Mutations in a nanobody against an EthD domain-containing protein

The target is an EthD domain-containing protein from Mycosphaerellales.

Target sequence: MASSSSEGAYVTVSYPRTSTLEFNTDYYVNNHLAIVDKHWRQFGLKGWTVVHFPEGDASGQHTQAILHFDNVQQFEKAMAANIPEVMEDLKNYSNELPVRWYGKVLGRSG

Starting nanobody, numbered sequentially along the chain: QLQLQESGPGLVKPSETLSLTCTVSGGSVSSVSYYWGWIRQPPGKGLEWIGHITYRGRAYYNPSLENRVTISVDTSKNQFSLKLSSVTAADTAVYYCARDPGAHLPDGSVLIDYRGQGTLVTVSS

Predicted structure:
Amino acid sequence: MASSSSEGAYVTVSYPRTSTLEFNTDYYVNNHLAIVDKHWRQFGLKGWTVVHFPEGDASGQHTQAILHFDNVQQFEKAMAANIPEVMEDLKNYSNELPVRWYGKVLGRSG
Amino acid sequence: QLQLQESGPGLVKPSETLSLTCTVSGGSVSSVSYYWGWIRQPPGKGLEWIGHITYRGRAYYNPSLENRVTISVDTSKNQFSLKLSSVTAADTAVYYCARDPGAHLPDGSVLIDYRGQGTLVTVSS
Repeated sequence: MASSSSEGAYVTVSYPRTSTLEFNTDYYVNNHLAIVDKHWRQFGLKGWTVVHFPEGDASGQHTQAILHFDNVQQFEKAMAANIPEVMEDLKNYSNELPVRWYGKVLGRSG
Repeated sequence: QLQLQESGPGLVKPSETLSLTCTVSGGSVSSVSYYWGWIRQPPGKGLEWIGHITYRGRAYYNPSLENRVTISVDTSKNQFSLKLSSVTAADTAVYYCARDPGAHLPDGSVLIDYRGQGTLVTVSS
């Protein structure tokens, strides 16, 4: 294995499909992620992908974002910065908080 | 500047309920982007996540404690609280209130971005 910790980190940001969820997917993809991109580029954010899960899906998720950072430490710094424009924007698209999992990339095929 | 301060009795009798309050200043528990919660450190041991709650009142607990723990939030007082029932000597620890953004590490812990100074709670035998 030639890959090192410099291959980056992936962060999964998940919004659960609850009976009361109100989620503005268009705002999230077009507005929120642009705000995240703007403010977290300085912390090594390289890109993101957003997936929507249809109603009735077995995963129990509504929307999931996958963020790619230079490394775990950079993501942790991004969160620790507590940038208001990023953090407070949740109120504009979701009435549920996300749960995030993150880890070091050990390898990729792409 | 956000600050969290624990308050409550430092001594609790076995079988009774441990009750702590966290007062938030320099910020609001009504912040939509954060969880408010409790961690503890028993003597000579590592930190253990107890649970956390959103400002809307949705709580999540460590499965090992969920039968005995209640976390609640009072947005009008800018406070949140911990009740841990049926305590034993094993519940003696330093208790910290904390804020976290809902980021789970692979080992099951959460990323804490602010925490209080901690308060020792001793369960007397």

All structures here are predictions, and every binding outcome is computed from them rather than measured.

The first round tries P101L, which according to the model probably does not alter affinity for the target. The nanobody's Pro101, in CDR3, rests against target Met79 and makes a backbone hydrogen bond to target Arg100. Leucine does both as well, so the proline ring seems dispensable. Nearby, binder Tyr34 shifts its packing from target Met87 to Asn82. The starting design remains the parent sequence, the one on which the next mutation is made.

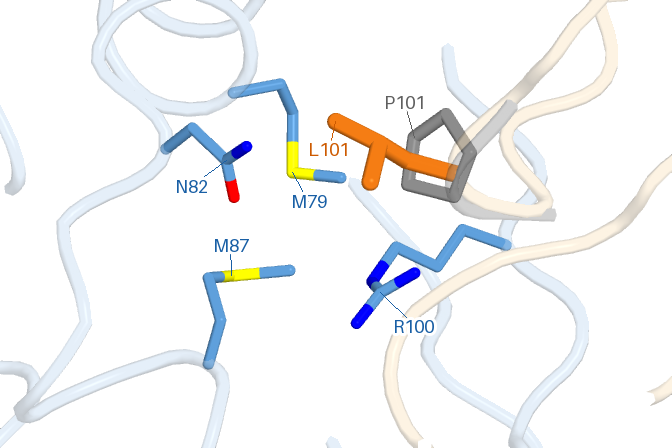
P101L with target Met79, Asn82, Met87 and Arg100, showing the old side chain in gray, the new one in orange and the target's residues in blue. Each close-up shows one of several predicted models, with close polar atoms joined by dashes; some don't hold up in repeat predictions, and the text doesn't count them.

Next comes Y114H, predicted to bind about as well as the parent sequence. This CDR3 position only grazes target Asn82 with either ring, so there is probably little to gain or lose. The mutation is not kept.

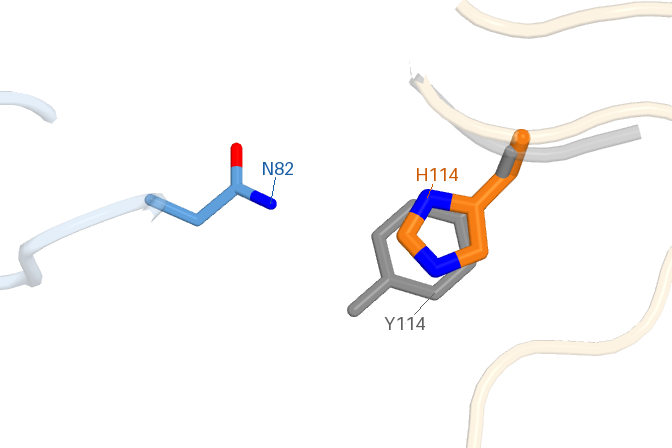
Y114H beside target Asn82.

With G102E/A103Q, the nanobody is expected to hold the target far less firmly, and the pair is dropped. In the parent's CDR3, Gly102 pairs backbone to backbone with target Arg100, while Ala103 lies against target Arg100 and Tyr102. The variant cannot be placed reliably on the target. Long polar side chains may not fit where the main chains run so close, though the two effects cannot be separated.

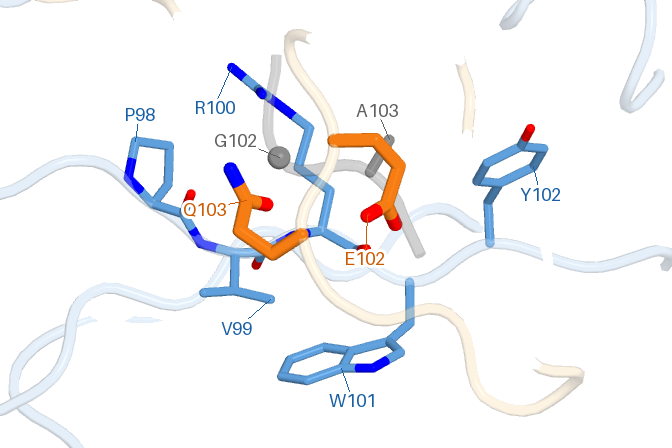
G102E/A103Q laid onto the parent's pose, with target Pro98, Val99, Arg100, Trp101 and Tyr102.

Following P101K/L111K, the nanobody is predicted to bind about as strongly as before. In CDR3, Lys101 keeps the proline's contacts and adds hydrogen bonds to target Asn82 and the Met79 backbone. Binder Lys111 trades the leucine's packing against target Glu76 and Met79 for a salt bridge to Glu76. Binder Tyr35 also gains a bond to the target's Leu97 backbone, while Tyr34 leaves target Met87. The new polar contacts may only repay the cost of stripping water from the lysines. The parent sequence stands.

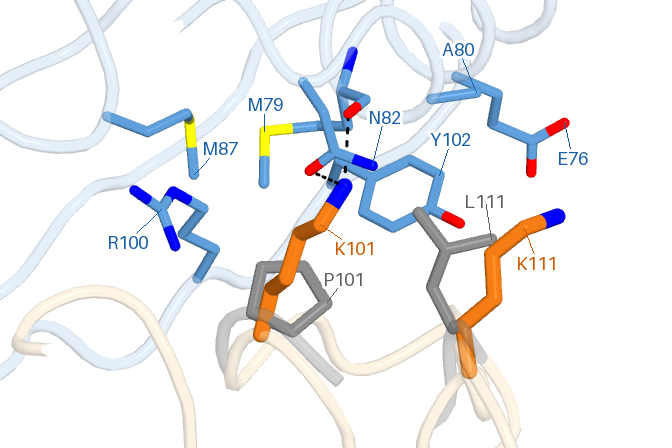
P101K/L111K with target residues including Glu76, Met79, Asn82 and Arg100.

R99T/L111F is computed to be very unfavorable for binding. Both positions are in CDR3, where Arg99 only brushes target Asn82 and Leu111 leans on target Glu76 and Met79. No dependable complex emerges for the variant, which is set aside. The phenyl ring could be too bulky, or the arginine could help shape the loop, but the contacts do not settle it.

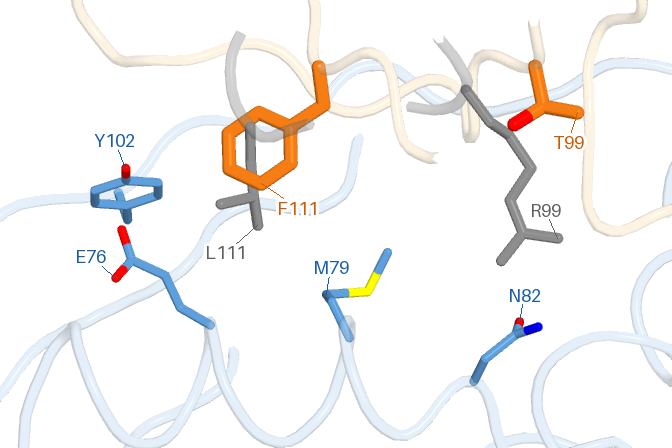
R99T/L111F with target Glu76, Met79, Asn82 and Tyr102.

Turning to CDR1, Y34L probably lowers affinity sharply, according to the model. The nanobody's Tyr34 hydrogen-bonds to target Asn82 and sits against Met87, whereas the leucine variant has no well-defined binding mode. Leucine is shorter and has neither ring nor hydroxyl, which suggests that hydrophobicity alone is insufficient here. Tyrosine stays.

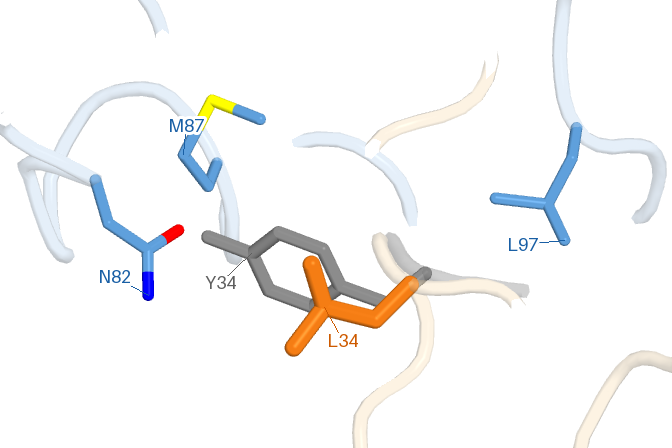
Y34L with target Asn82, Met87 and Leu97.

Against the parent sequence, the S33K variant is predicted to be much the weaker binder. Ser33 of CDR1 nestles against target Met87 and hydrogen-bonds to its backbone. With lysine, the nanobody's placement becomes uncertain, plausibly because a long, charged side chain cannot be accommodated at such close quarters. It is not carried forward.

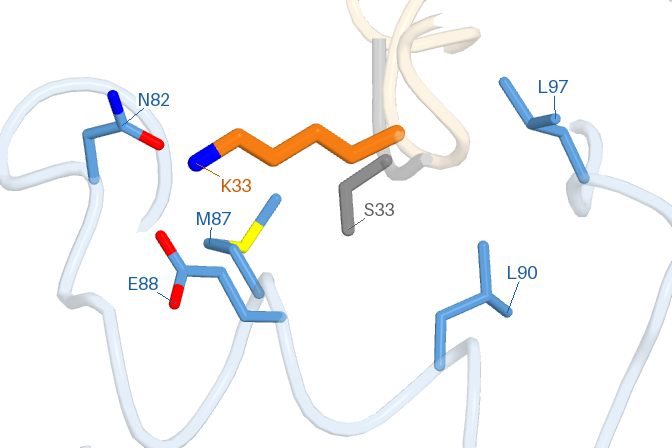
S33K with target Asn82, Met87, Glu88, Leu90 and Leu97.

With A103V, the modelled nanobody holds the target more firmly. Valine preserves the contacts that this CDR3 alanine makes with target Arg100 and Tyr102, and also reaches target Phe75 and Met79. Its extra methyl groups appear to fill hydrophobic space that alanine leaves empty. The A103V variant becomes the parent sequence.

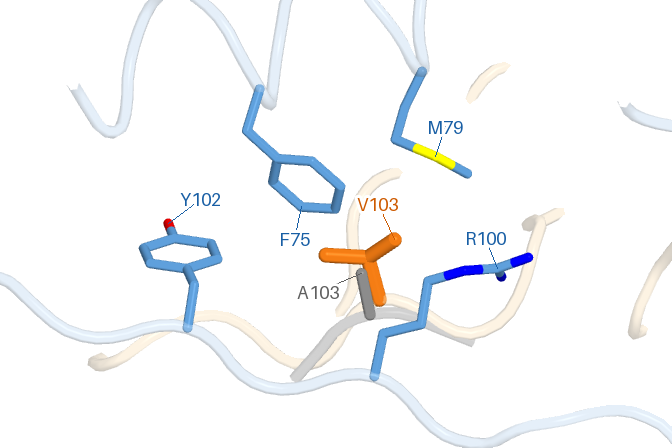
A103V with target Phe75, Met79, Arg100 and Tyr102.

After Y35I, the nanobody is expected to bind far more weakly. In the new parent, Tyr35 of CDR1 covers target Leu97 and hydrogen-bonds to the backbone of target Pro98. The isoleucine variant yields no trustworthy arrangement and is discarded. A short, branched hydrocarbon presumably replaces neither the flat ring nor its polar tip.

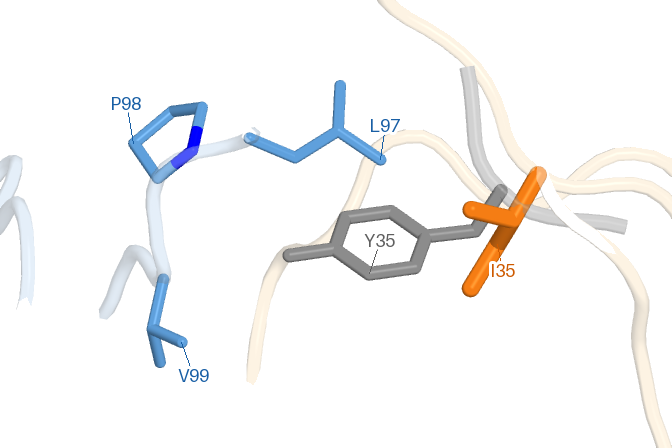
Y35I with target Leu97, Pro98 and Val99.

S33A/I112V is predicted to be favorable for binding. In CDR1, Ala33 gives up the serine's hydrogen bond to the target's Met87 backbone but still touches that residue, so the bond appears expendable. Position 112, in CDR3, has no persistent target contact as either isoleucine or valine. A small nonpolar group may suit the methionine, but the contacts do not clearly explain the gain, and neither mutation is tested alone. Both join A103V in the parent sequence.

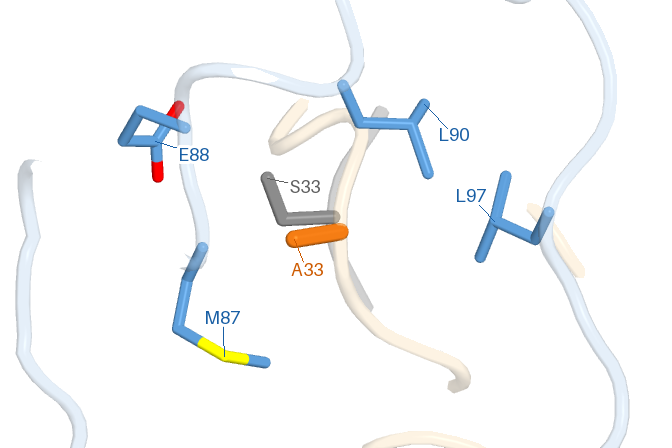
S33A with target Met87, Glu88, Leu90 and Leu97.

By the model's account, P101W probably boosts affinity a great deal. Tryptophan retains the proline's contact with target Met79 and its backbone bond to Arg100, then extends to target Ala80 and hydrogen-bonds to Asn82. Elsewhere in CDR3, Leu111 gains packing against target Glu76, while Val103 loses touch with target Met79. Leucine here, and lysine alongside L111K, give no predicted gain, even though lysine also bonds to Asn82. The indole's advantage may therefore lie in combining a broad, rigid surface with a hydrogen-bond donor. P101W is added to the parent sequence.

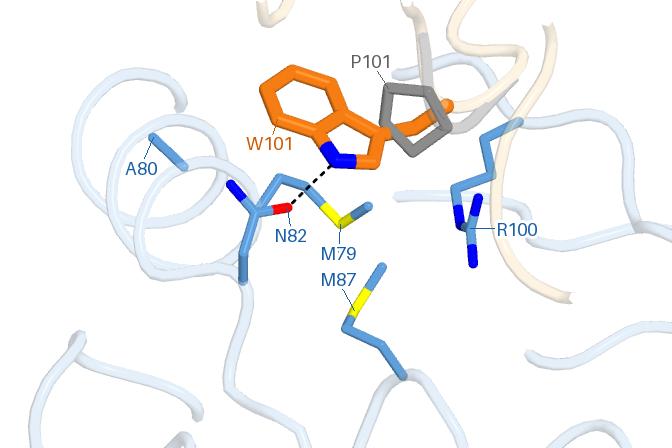
P101W with target Met79, Ala80, Asn82, Met87 and Arg100.

Compared with this parent sequence, Y34F is computed to be a far weaker binder. The nanobody's Tyr34 now lies against target Asn82 and Met87 and hydrogen-bonds to the asparagine, whereas phenylalanine only skims target Asn82 and Leu97. Binder Trp101 and Asp113 lose their bonds to Asn82 too. Since only a hydroxyl has been removed, that group likely organizes a polar network joining CDR1 and CDR3 around the asparagine. The parent keeps its tyrosine.

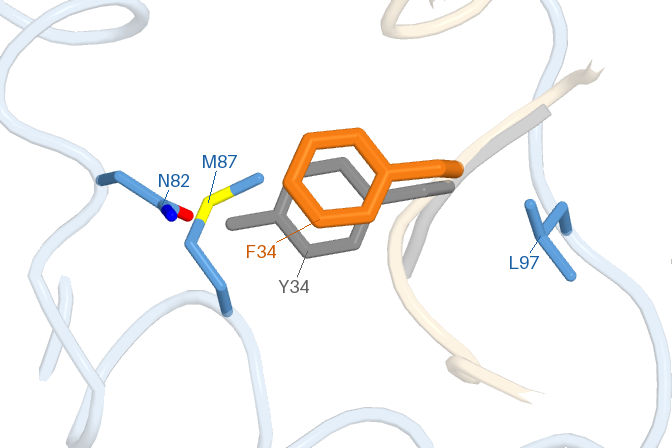
Y34F with target Asn82, Met87 and Leu97.

With W101Y, the predicted grip on the target is much looser. Tyrosine keeps the contact with target Met79 and the backbone bond to Arg100, but it touches Met87 in place of Ala80 and makes no bond to Asn82. Binder Asp113 also lets go of target Asn82, and binder Tyr34 of Met87. New contacts from the nanobody's Tyr35, Arg58 and Pro106, to target Leu97, Thr18 and Tyr102 respectively, apparently fail to compensate. The indole's particular shape and donor position seem to matter more than aromatic character, and tryptophan is retained.

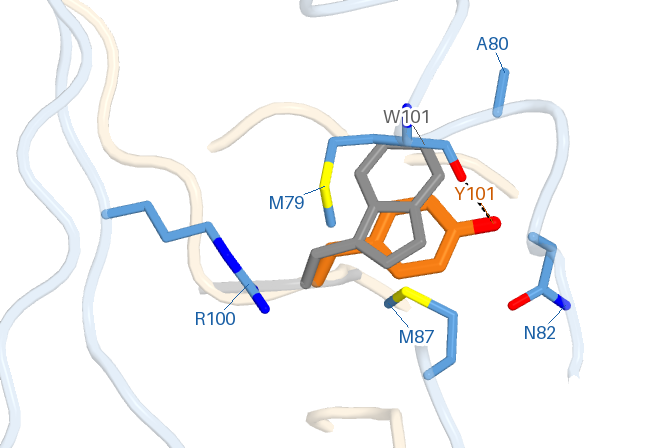
W101Y with target Met79, Ala80, Asn82, Met87 and Arg100.

Following Y34F/R56E, the nanobody binds far more weakly in the prediction. Its Phe34 touches target Asn82 without the tyrosine's hydrogen bond or Met87 contact, and binder Asp113 again loses its bond to Asn82. In CDR2, Arg56 bonds to the backbone of target Asn95, while glutamate instead puts a negative charge near target Glu96. Repulsion is plausible, but Y34F alone already causes a large predicted loss, so the share due to R56E is unknown. Neither is kept.

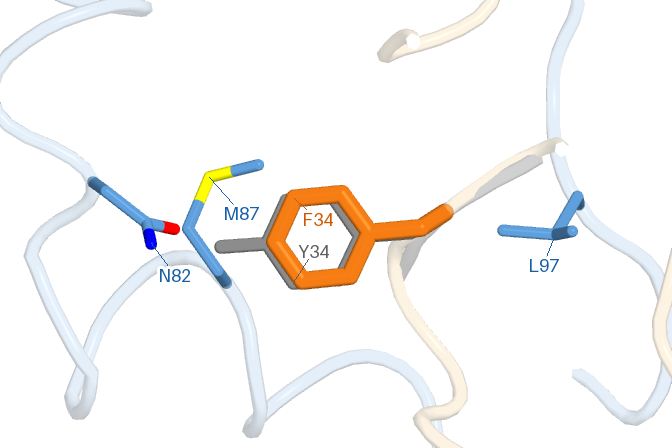
Y34F with target Asn82, Met87 and Leu97 alongside.

Y34H/V103Q is modelled as strongly unfavorable for binding, and the parent sequence is unchanged. The variant has no reliable placement from which to read contacts. Histidine may be too short to reproduce the tyrosine's contacts with target Asn82 and Met87, and glutamine brings an amide to where valine meets target Phe75, Arg100 and Tyr102. Either or both could be responsible.

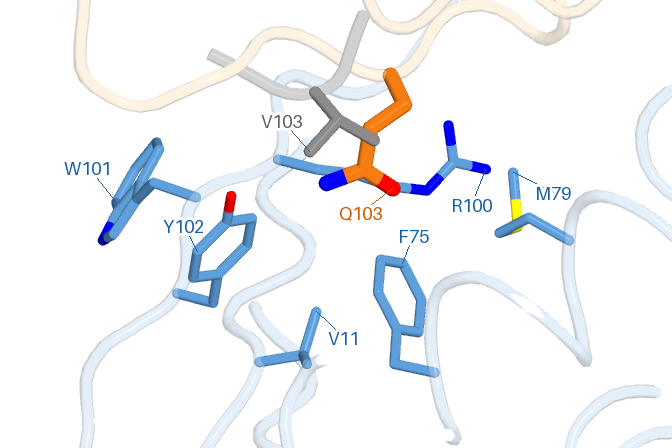
V103Q with target residues including Phe75, Met79, Arg100 and Tyr102.

The model indicates that T54W probably lowers affinity by a wide margin. Thr54 of CDR2 touches target Leu97, and tryptophan spreads further, over Leu90, Asn95 and Glu96. Binder Tyr35 gains a bond to the target's Leu97 backbone, and binder Tyr60 meets target Val99. However, the nanobody's Val32 loses target Leu90, its Tyr34 loses Met87, and its Trp101 loses the bond to Asn82. The large ring seems to lever the nanobody away from more valuable contacts, so threonine stays.

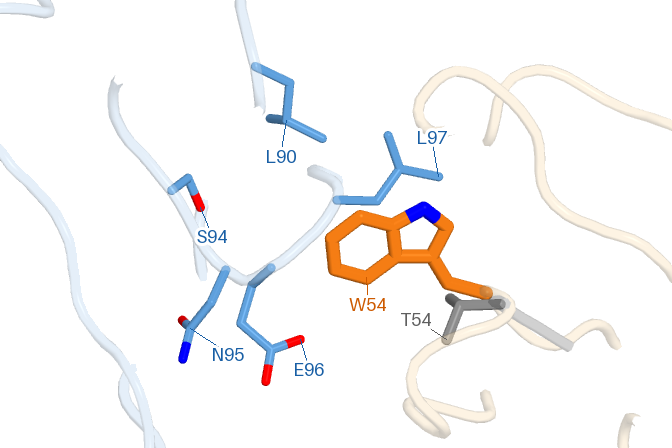
T54W with target Leu90, Ser94, Asn95, Glu96 and Leu97.

Relative to the parent sequence, H104F is expected to be about an equally good binder. Either ring at this CDR3 position rests on target Val99, and the main-chain pairing with target Arg100 persists. The histidine's nitrogens therefore seem to contribute little. The mutation is not adopted.

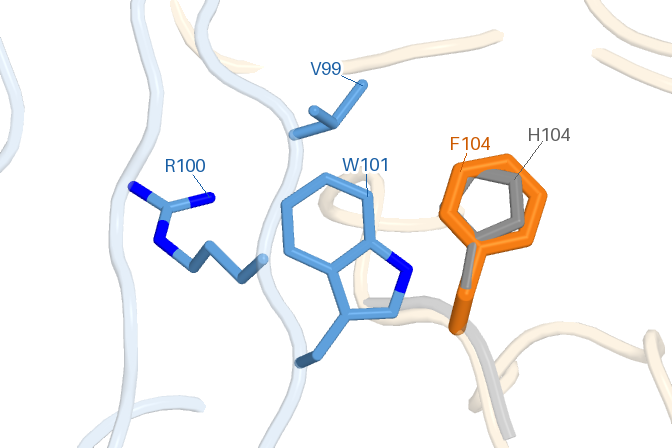
H104F with target Val99, Arg100 and Trp101.

The best design overall is S33A/P101W/A103V/I112V. Its interface is modelled with confidence, and it is predicted to bind far more strongly than the starting nanobody.

Final sequence: QLQLQESGPGLVKPSETLSLTCTVSGGSVSSVAYYWGWIRQPPGKGLEWIGHITYRGRAYYNPSLENRVTISVDTSKNQFSLKLSSVTAADTAVYYCARDWGVHLPDGSVLVDYRGQGTLVTVSS

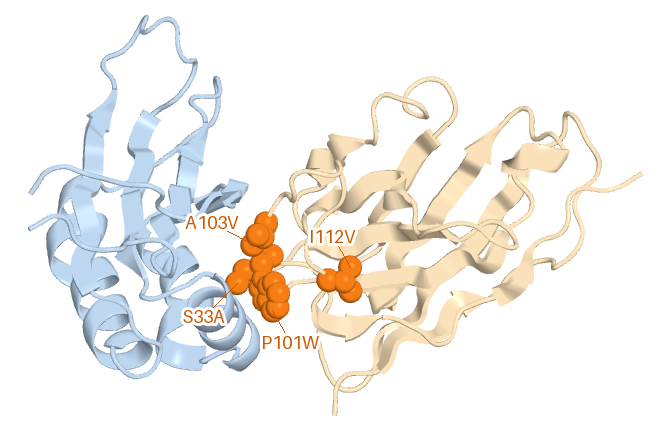
The whole final complex, with the target in pale blue, the nanobody in pale orange and the side chains that differ from the start as orange spheres.

Against this target, the predictions favor a CDR3 whose residues 101, 102 and 104 hydrogen-bond through their backbone to target Arg100, with hydrophobic side chains fitted around that pairing. Tryptophan is preferred at binder position 101, where it covers target Met79 and Ala80 and bonds to Asn82. Valine suits position 103, against target Phe75 and Tyr102, and either histidine or phenylalanine serves at 104. Glycine is the cautious choice at 102, although it is only ever changed together with its neighbor.

Target Asn82 appears to be the polar center of the site, engaged by binder Tyr34, Trp101 and Asp113, and every variant lacking Tyr34 is predicted to bind much more weakly. The rest of CDR1 does best with tyrosine at 35, over target Leu97, and a small residue at 33, beside target Met87. In CDR2, the favored design keeps a compact Thr54, with Arg56 bonding to the target's Asn95 backbone and Arg58 forming a salt bridge to target Glu96.

The predictions argue against removing the hydroxyl of binder Tyr34, shrinking its Trp101, or placing lysine at 33, isoleucine at 35 or tryptophan at 54. Long polar residues at 102 and 103, an acid at 56 and the R99T/L111F combination are also suspect, though that evidence comes only from paired mutations. Extra contacts elsewhere bring no predicted benefit when they come at the expense of the network around target Asn82.